Client: The target is a putative DUF1018 domain protein from Campylobacter. Its sequence is: MNQSEYRKRLLTLIHINPLYKQIVENGAWQEWLMLRFGVESSKELSISELNLALDILQERVDDRLGFEPDIKGRRIFKKGAITQKQLKKIEVLIDVLGWDENSARRFYYRQIGALVTNIALLNSSQATKIITGLSAVIKCEKNPKKS

The starting design is an 87-residue minibinder: MPLFSRTRAGRLLLYRILRVVRRILMRRGPELRRELRRRGLLNVFRDELGPNFERRIRTPEDLIRALRRRFGFTDEEVRRIRRVARQ

Co-folded model of the target and the binder:
């Protein structure tokens, strides 16, 4: 299942939930999101936040307001910024390579000439360079015939 | 129309305050806790402060006065709200 299909499934599970339906019927869904996640629409939630929202609605976790909004997992887009597709691609490629955070940071520095502490803050050009480089490394590992 | 501002910054300020208010009210008993979970805080306000309360509340201080009068917020609870309102 790809990320888009998984996201759709989570939204479906939220929308059929009986507590969700009561909240919407009472006109309180935007408030519910704002209180817990600081967003006006579920479209702004990350996959991680959608999972948490579903867990709360299904009463698998307590409905506490002590957790902080997960801003790091959200799309934060301005012109020329890293896209959500690029961000996800980098995460997938790092997982395939099995690199720890330090190895990834050293690779990012080699690719773009800058220290990267949060990949969500990259611009689109930097993200493209990193994706291209990661893909090339994976390709080399799959085809070790060069000697 | 008021209840602070329709801008994103104004709405974020409002909901930072409302997180504190909800937390305070959740301690007042199981019945109110159930109402807050299912109907939301603004509906509870509408019941307790009147259907047009949003128009009368233009600033955080307007809200604090209403909450103090209607829900009996203590000086400590009011101080918590004011602290968040200034961030």
């Amino acid at each position: 299942m790809n990320q888009s299909e998984y996201r759709k499934r989570l939204l479906t599970l939220i929308h059929i939930n009986p507590l969700y339906k009561q909240i919407v019927e009472n006109g309180a869904w935007q408030e519910w999101l704002m209180l817990r996640f600081g967003v006006e629409s579920s479209k702004e939630l990350s996959i991680s936040e959608l999972n948490l929202a579903l867990d709360i609605l299904q009463e698998r976790v307590d409905d506490r307001l002590g957790f902080e909004p997960d801003i790091k997992g959200r799309r934060i887009f301005k012109k020329g910024a890293i896209t959500q597709k690029q961000l996800k691609k980098i995460e997938v490629l790092i997982d395939v390579l099995g690199w720890d955070e330090n190895s990834a940071r050293r690779f990012y520095y080699r690719q773009i000439g800058a220290l990267v502490t949060n990949i969500a803050l990259l611009n689109s050009s930097q993200a493209t360079k990193i994706i291209t480089g990661l893909s090339a490394v994976i390709k080399c590992e799959k085809n070790p015939k060069k000697s | 129309m008021p209840l602070f501002s329709r801008t994103r910054a104004g709405r974020l300020l409002l909901y930072r305050i409302l997180r504190v208010v909800r937390r305070i009210l959740m301690r007042r008993g199981p019945e109110l806790r159930r109402e807050l979970r299912r109907r939301g805080l603004l509906n509870v306000f509408r019941d307790e402060l009147g259907p047009n309360f949003e128009r009368r509340i233009r600033t955080p201080e307007d809200l604090i006065r209403a909450l103090r009068r209607r829900f009996g917020f203590t000086d400590e609870e009011v101080r918590r709200i004011r602290r968040v309102a200034r961030q």

What site does it face?

Consultant: A surface of helices and loops, where the target's hydrophobic M34, L35 and L65 lie among acidic E31, E40, E59 and D63, polar N26 and Q30, and basic R36. All structures here are computer models, and the binding effects are predicted from them, not measured.

Client: What is the net effect on binding of L41N in the binder?

Consultant: A large predicted loss. L41, in helix 3, hydrogen-bonds to target E31 through its backbone. Asparagine could offer the same bond, yet the candidate has no reliable pose, suggesting that a nonpolar side chain matters here.

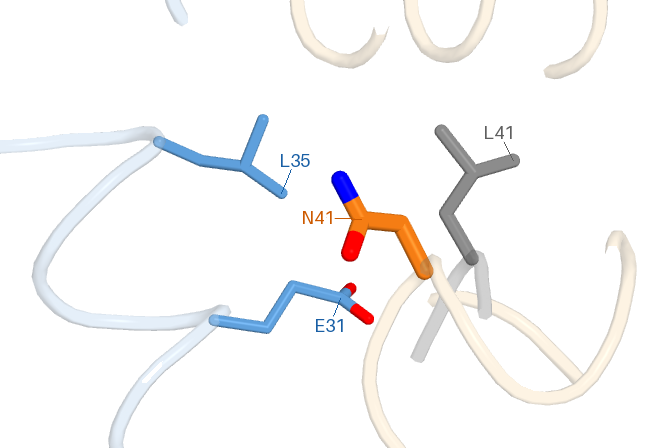
L41N overlaid on the earlier pose near target E31 and L35, with the old side chain gray, the new one orange and target residues blue. Throughout, dashed lines are the polar contacts of just the one model drawn; the description keeps to bonds found in a majority of the models.

Client: Is the interaction likely to be reinforced by Y15N with L42A?

Consultant: No, it is predicted to be severely undermined. In the parent sequence, the best design so far, Y15 of helix 1 rests against target E31, M34 and L35, while the backbone of L42 in helix 3 bonds to E31. Both side chains shrink and the candidate cannot be placed confidently; either mutation could be responsible.

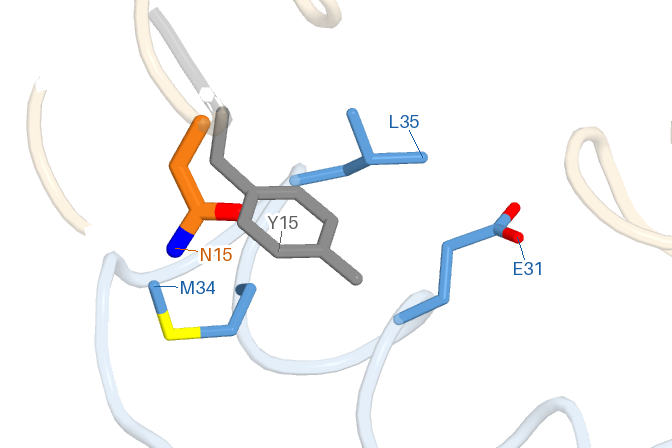
Y15N overlaid on the earlier pose, beside target E31, M34 and L35.

Client: Would R22K be a step backward?

Consultant: Yes, predicted binding worsens sharply. R22 in helix 1 forms a salt bridge with target D63 and touches L65, though it sits near the like-charged R36. Lysine keeps the charge but yields no dependable pose, so positive charge alone seems insufficient.

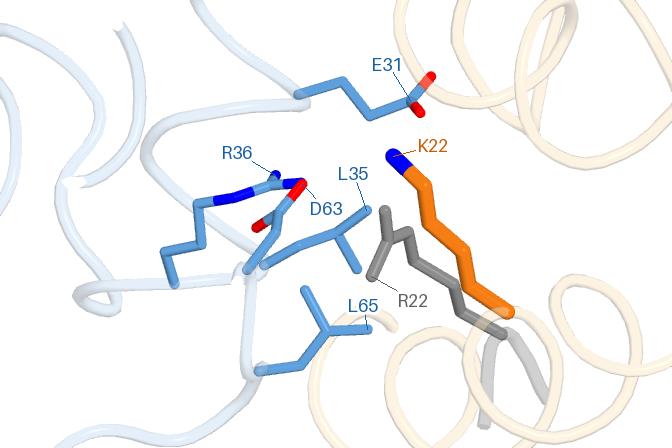
R22K with target L35, R36, D63 and L65.

Client: How does R19Y with R38Q rate: better, worse or equivalent?

Consultant: A much worse binder, by prediction. R19 in helix 1 hydrogen-bonds to the target backbone at L35, L65 and F67, and the backbone of R38 in helix 2 bonds to target N26. No convincing pose remains. Tyrosine cannot match arginine's several hydrogen-bond donors, a plausible cause, although R38Q may contribute.

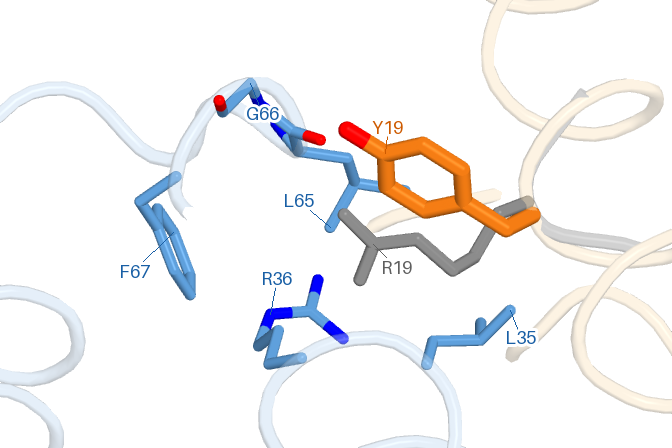
R19Y overlaid on the earlier pose, near target L35, L65 and F67.

Client: What is the net effect of G40V with L42F?

Consultant: A heavy loss in computed binding. The loop residue G40 only grazes target A28 and E31, next to L42's backbone bond to E31. The candidate's placement is uncertain; added bulk at either position may crowd this turn.

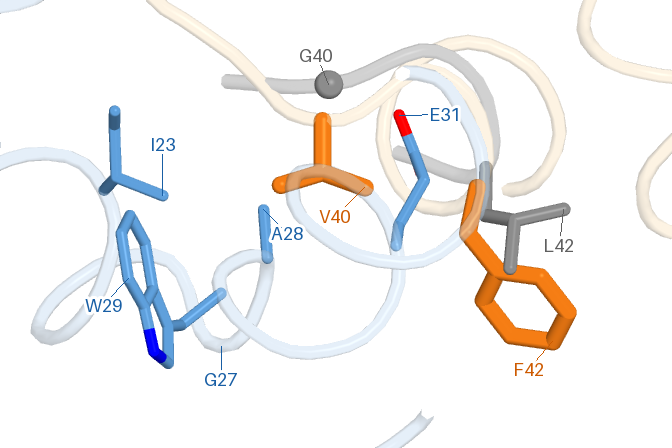
G40V and L42F overlaid on the earlier pose, near target I23, A28 and E31.

Client: Are A9R and L41V likely to strengthen the interaction?

Consultant: Yes, the prediction is a stronger one, and both mutations enter the parent sequence. Position 9 in helix 1 has no stable target contact before or after, and V41 keeps the backbone bond to target E31. Elsewhere, binder R19 gains a bond to the target's M34 backbone and contact with G66, while binder R23 bonds to the L65 backbone. Helix 1 may sit better, though neither mutation can take sole credit.

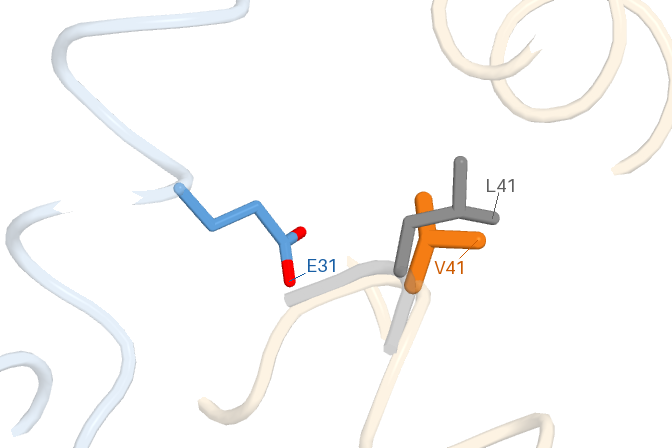
L41V beside target E31.

Client: Would R22H with N43V set the binder back?

Consultant: Yes, modelled binding falls steeply. H22 lies against target L35 and L65 but gives up the D63 salt bridge. In helix 3, valine loses N43's hydrogen bond to the target's N26 backbone. Either missing polar link could matter.

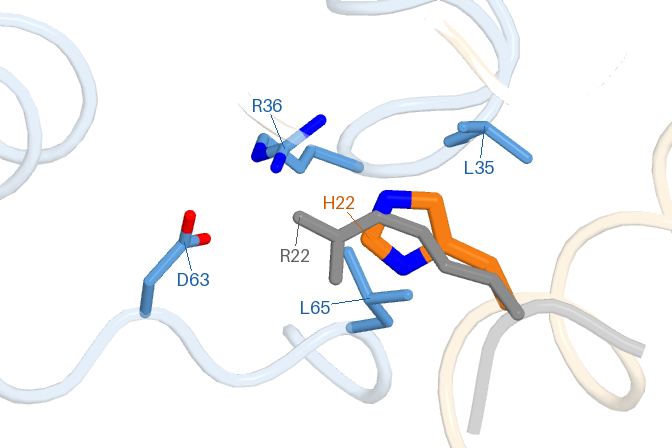
R22H among target L35, R36, D63 and L65.

Client: Evaluate R22Y: better, worse or equivalent?

Consultant: A better predicted binder, so Y22 joins the parent sequence. The salt bridge to target D63 goes, but the ring covers L35 as well as L65, and a hydrogen bond to R36 replaces the pairing of like charges. Tyrosine appears to suit a hydrophobic patch with a basic edge.

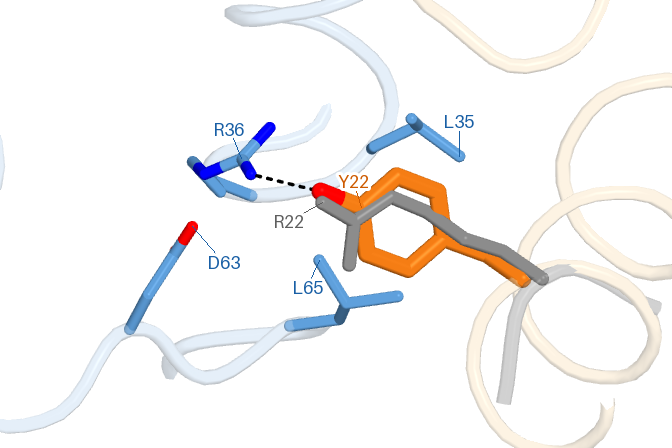
R22Y among target L35, R36, D63 and L65.

Client: What does N52G do to binding overall?

Consultant: Essentially no net effect is predicted. This loop position makes no lasting target contact with either residue, and the parent sequence keeps N52.

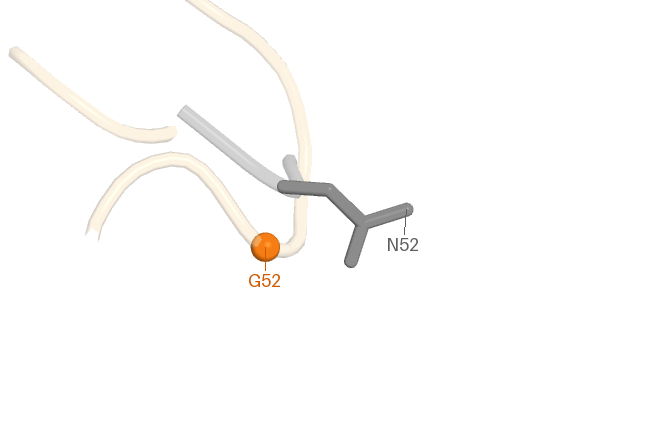
N52G, with no target residue close enough to be drawn.

Client: Is the interaction likely to be reinforced by L18I with R23L?

Consultant: No, it is expected to weaken greatly. Both sit in helix 1. I18 presses on target L35, which L18 only brushes, while L23 still touches L65 but loses arginine's bond to its backbone. Binder Y15 and R19 also lose their packing against L35, and R19 its bond to M34, so the new contact seems poor compensation.

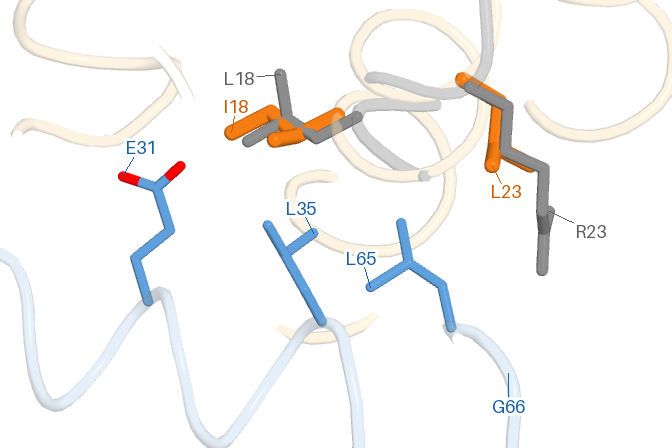
R23L and L18I with target E31, L35, L65 and G66.

Client: Would Y22I with V41K be a step backward?

Consultant: Yes, a long one in predicted binding, with no trustworthy pose. Isoleucine lacks the ring that meets target L35 and L65 and the hydroxyl for R36. Lysine puts a long, charged chain where V41 bonds to E31 through its backbone. Their effects cannot be separated.

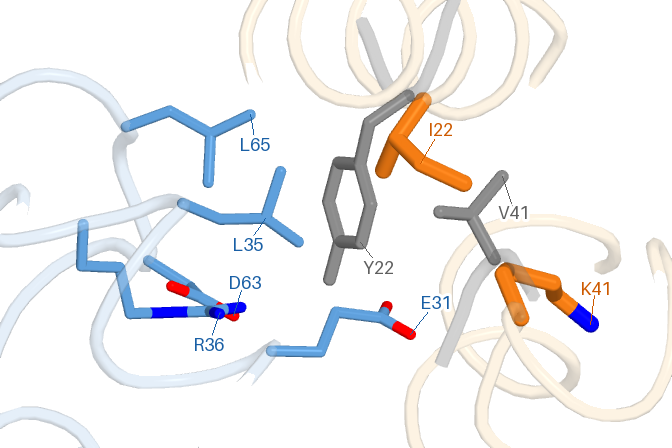
Y22I and V41K overlaid on the earlier pose, near target E31, L35, R36 and L65.

Client: Is Y22F with R37A better, worse or equivalent?

Consultant: Worse, as modelled. F22 retains contact with target L35 and L65 but cannot hydrogen-bond to R36. In helix 2, R37 only skims target L19 and I23 in this comparison, and A37 skims those and W32. The missing hydroxyl is a reasonable suspect, but it is not isolated.

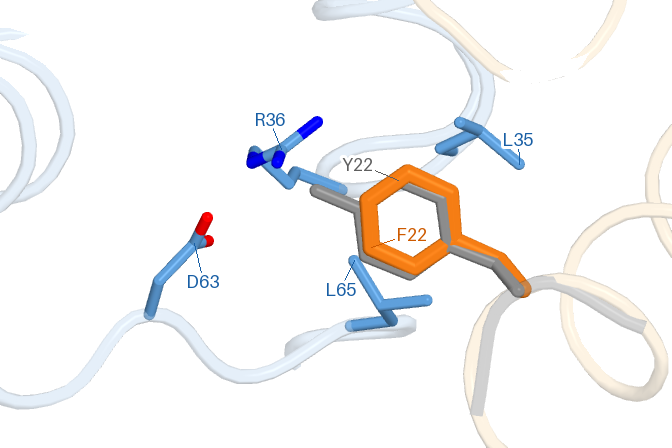
Y22F among target L35, R36, D63 and L65.

Client: What is the net effect of L12A with E48R?

Consultant: A net gain in predicted binding, and both pass into the parent sequence. Neither position 12 in helix 1 nor 48 in helix 3 steadily touches the target, before or after, so the contacts do not explain it.

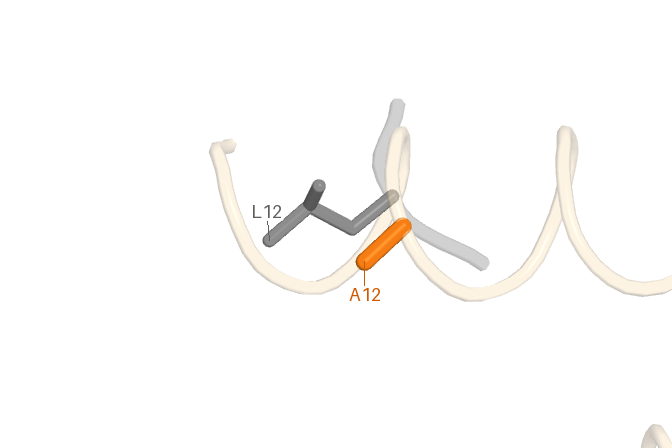
L12A, with no target residue close enough to be drawn.

Client: Is L18R likely to reinforce the interaction?

Consultant: No, the models have it badly undermined. R18 trades a light touch on target L35 for packing and a salt bridge with E31, and binder R37 gains a bridge to D63. However, binder R11 loses its hydrogen bond to target Q30. The new charge pairs may come at the cost of shifting the binder.

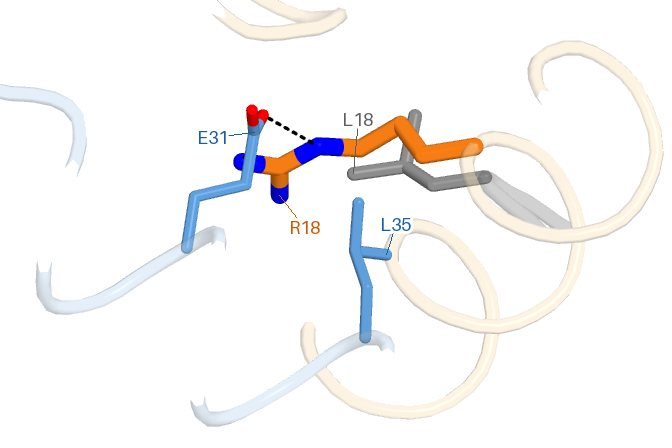
L18R beside target E31 and L35.

Client: Would Y15N alone be a setback?

Consultant: Yes, a major one for computed binding. N15 touches target M34 and bonds to its backbone, but tyrosine's contacts with E31 and L35 vanish, as does binder R11's bond to Q30. The ring's broad coverage appears important.

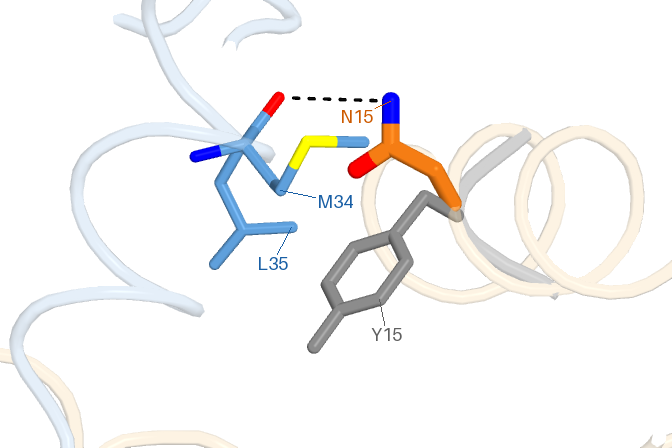
Y15N near target M34 and L35, with the old binder overlaid on the new pose.

Client: Evaluate L18V: better, worse or equivalent?

Consultant: A far worse predicted binder. V18 makes fuller contact with target L35 than leucine does, so contacts alone do not account for it. Valine branches close to the backbone, which may suit helix 1 poorly.

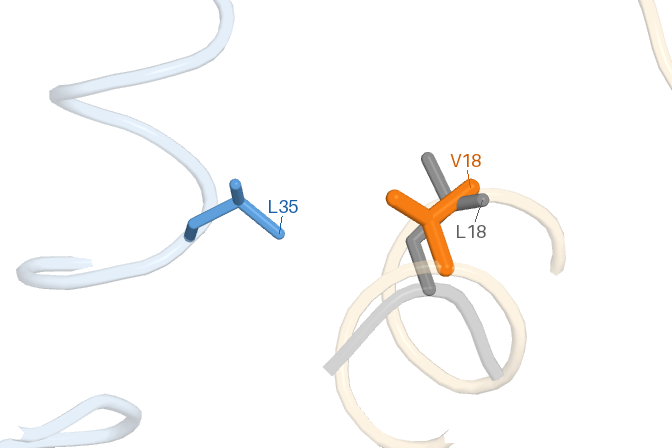
L18V beside target L35.

Client: What is the overall effect of L18H with V41I?

Consultant: A large loss in expected binding. H18, like leucine, scarcely reaches target L35, while I41 keeps the backbone bond to E31 and adds packing there. Binder R11 loses its bond to target Q30, and binder R38 its packing against Q22. Position 18 is suspect given its other replacements, but V41I may share the blame.

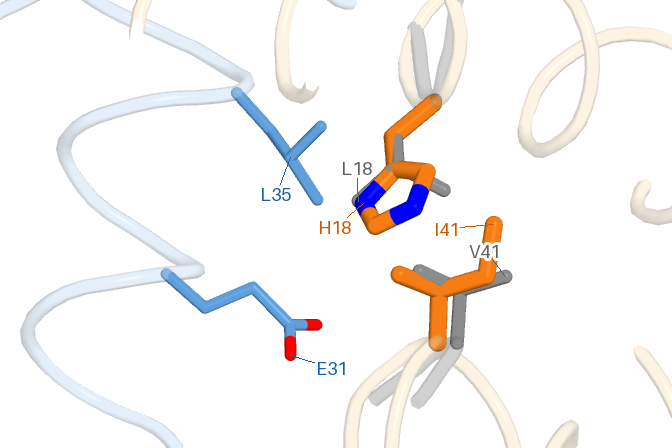
V41I and L18H near target E31 and L35, with the old binder overlaid on the new pose.

Client: Is G40R likely to strengthen the interaction?

Consultant: No, it is predicted to weaken it greatly. R40 settles against target G27 and A28, and binder R37 gains links to W32, I56 and D63. But the binder loses R11's bond to Q30, R39's contact with N26 and L42's backbone bond to E31. Glycine probably permits a close fit that larger residues disturb.

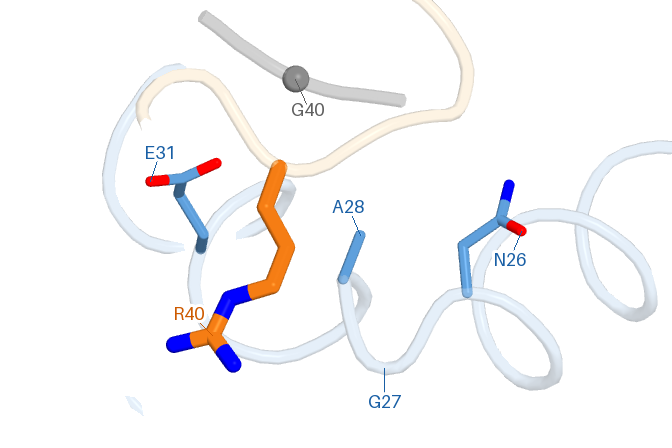
G40R near target N26, G27, A28 and E31, with the old binder overlaid on the new pose.

Client: Which design comes out best overall?

Consultant: The one carrying A9R, L12A, R22Y, L41V and E48R. Its predicted binding is far better than the starting design's, and its interface is modelled with confidence: MPLFSRTRRGRALLYRILRVVYRILMRRGPELRRELRRRGVLNVFRDRLGPNFERRIRTPEDLIRALRRRFGFTDEEVRRIRRVARQ

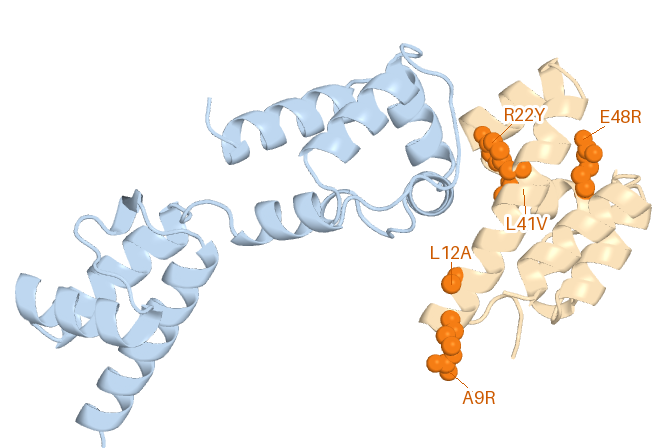
The final complex, with the target pale blue, the binder pale orange and side chains that differ from the start as orange spheres.

Client: So what does this target want from a binder?

Consultant: On helix 1, the predictions favor tyrosines at 15 and 22 to cover target M34, L35 and L65, with Y22 also bonding to R36. They favor arginines at 19 and 23 to bond to the target backbone, and at 11 to reach Q30 and E40.

Further along, binder R37 pairs with target E59, R38 engages Q22, and R38, R39 and N43 gather around N26. Glycine is preferred at 40, followed by nonpolar V41 and L42, whose backbones bond to E31.

The predictions also favor leucine at 18, despite its slight contact. They argue against bulk at 40, asparagine at 15 or 41, lysine at 22, and new contacts, even salt bridges, won at the expense of existing hydrogen bonds.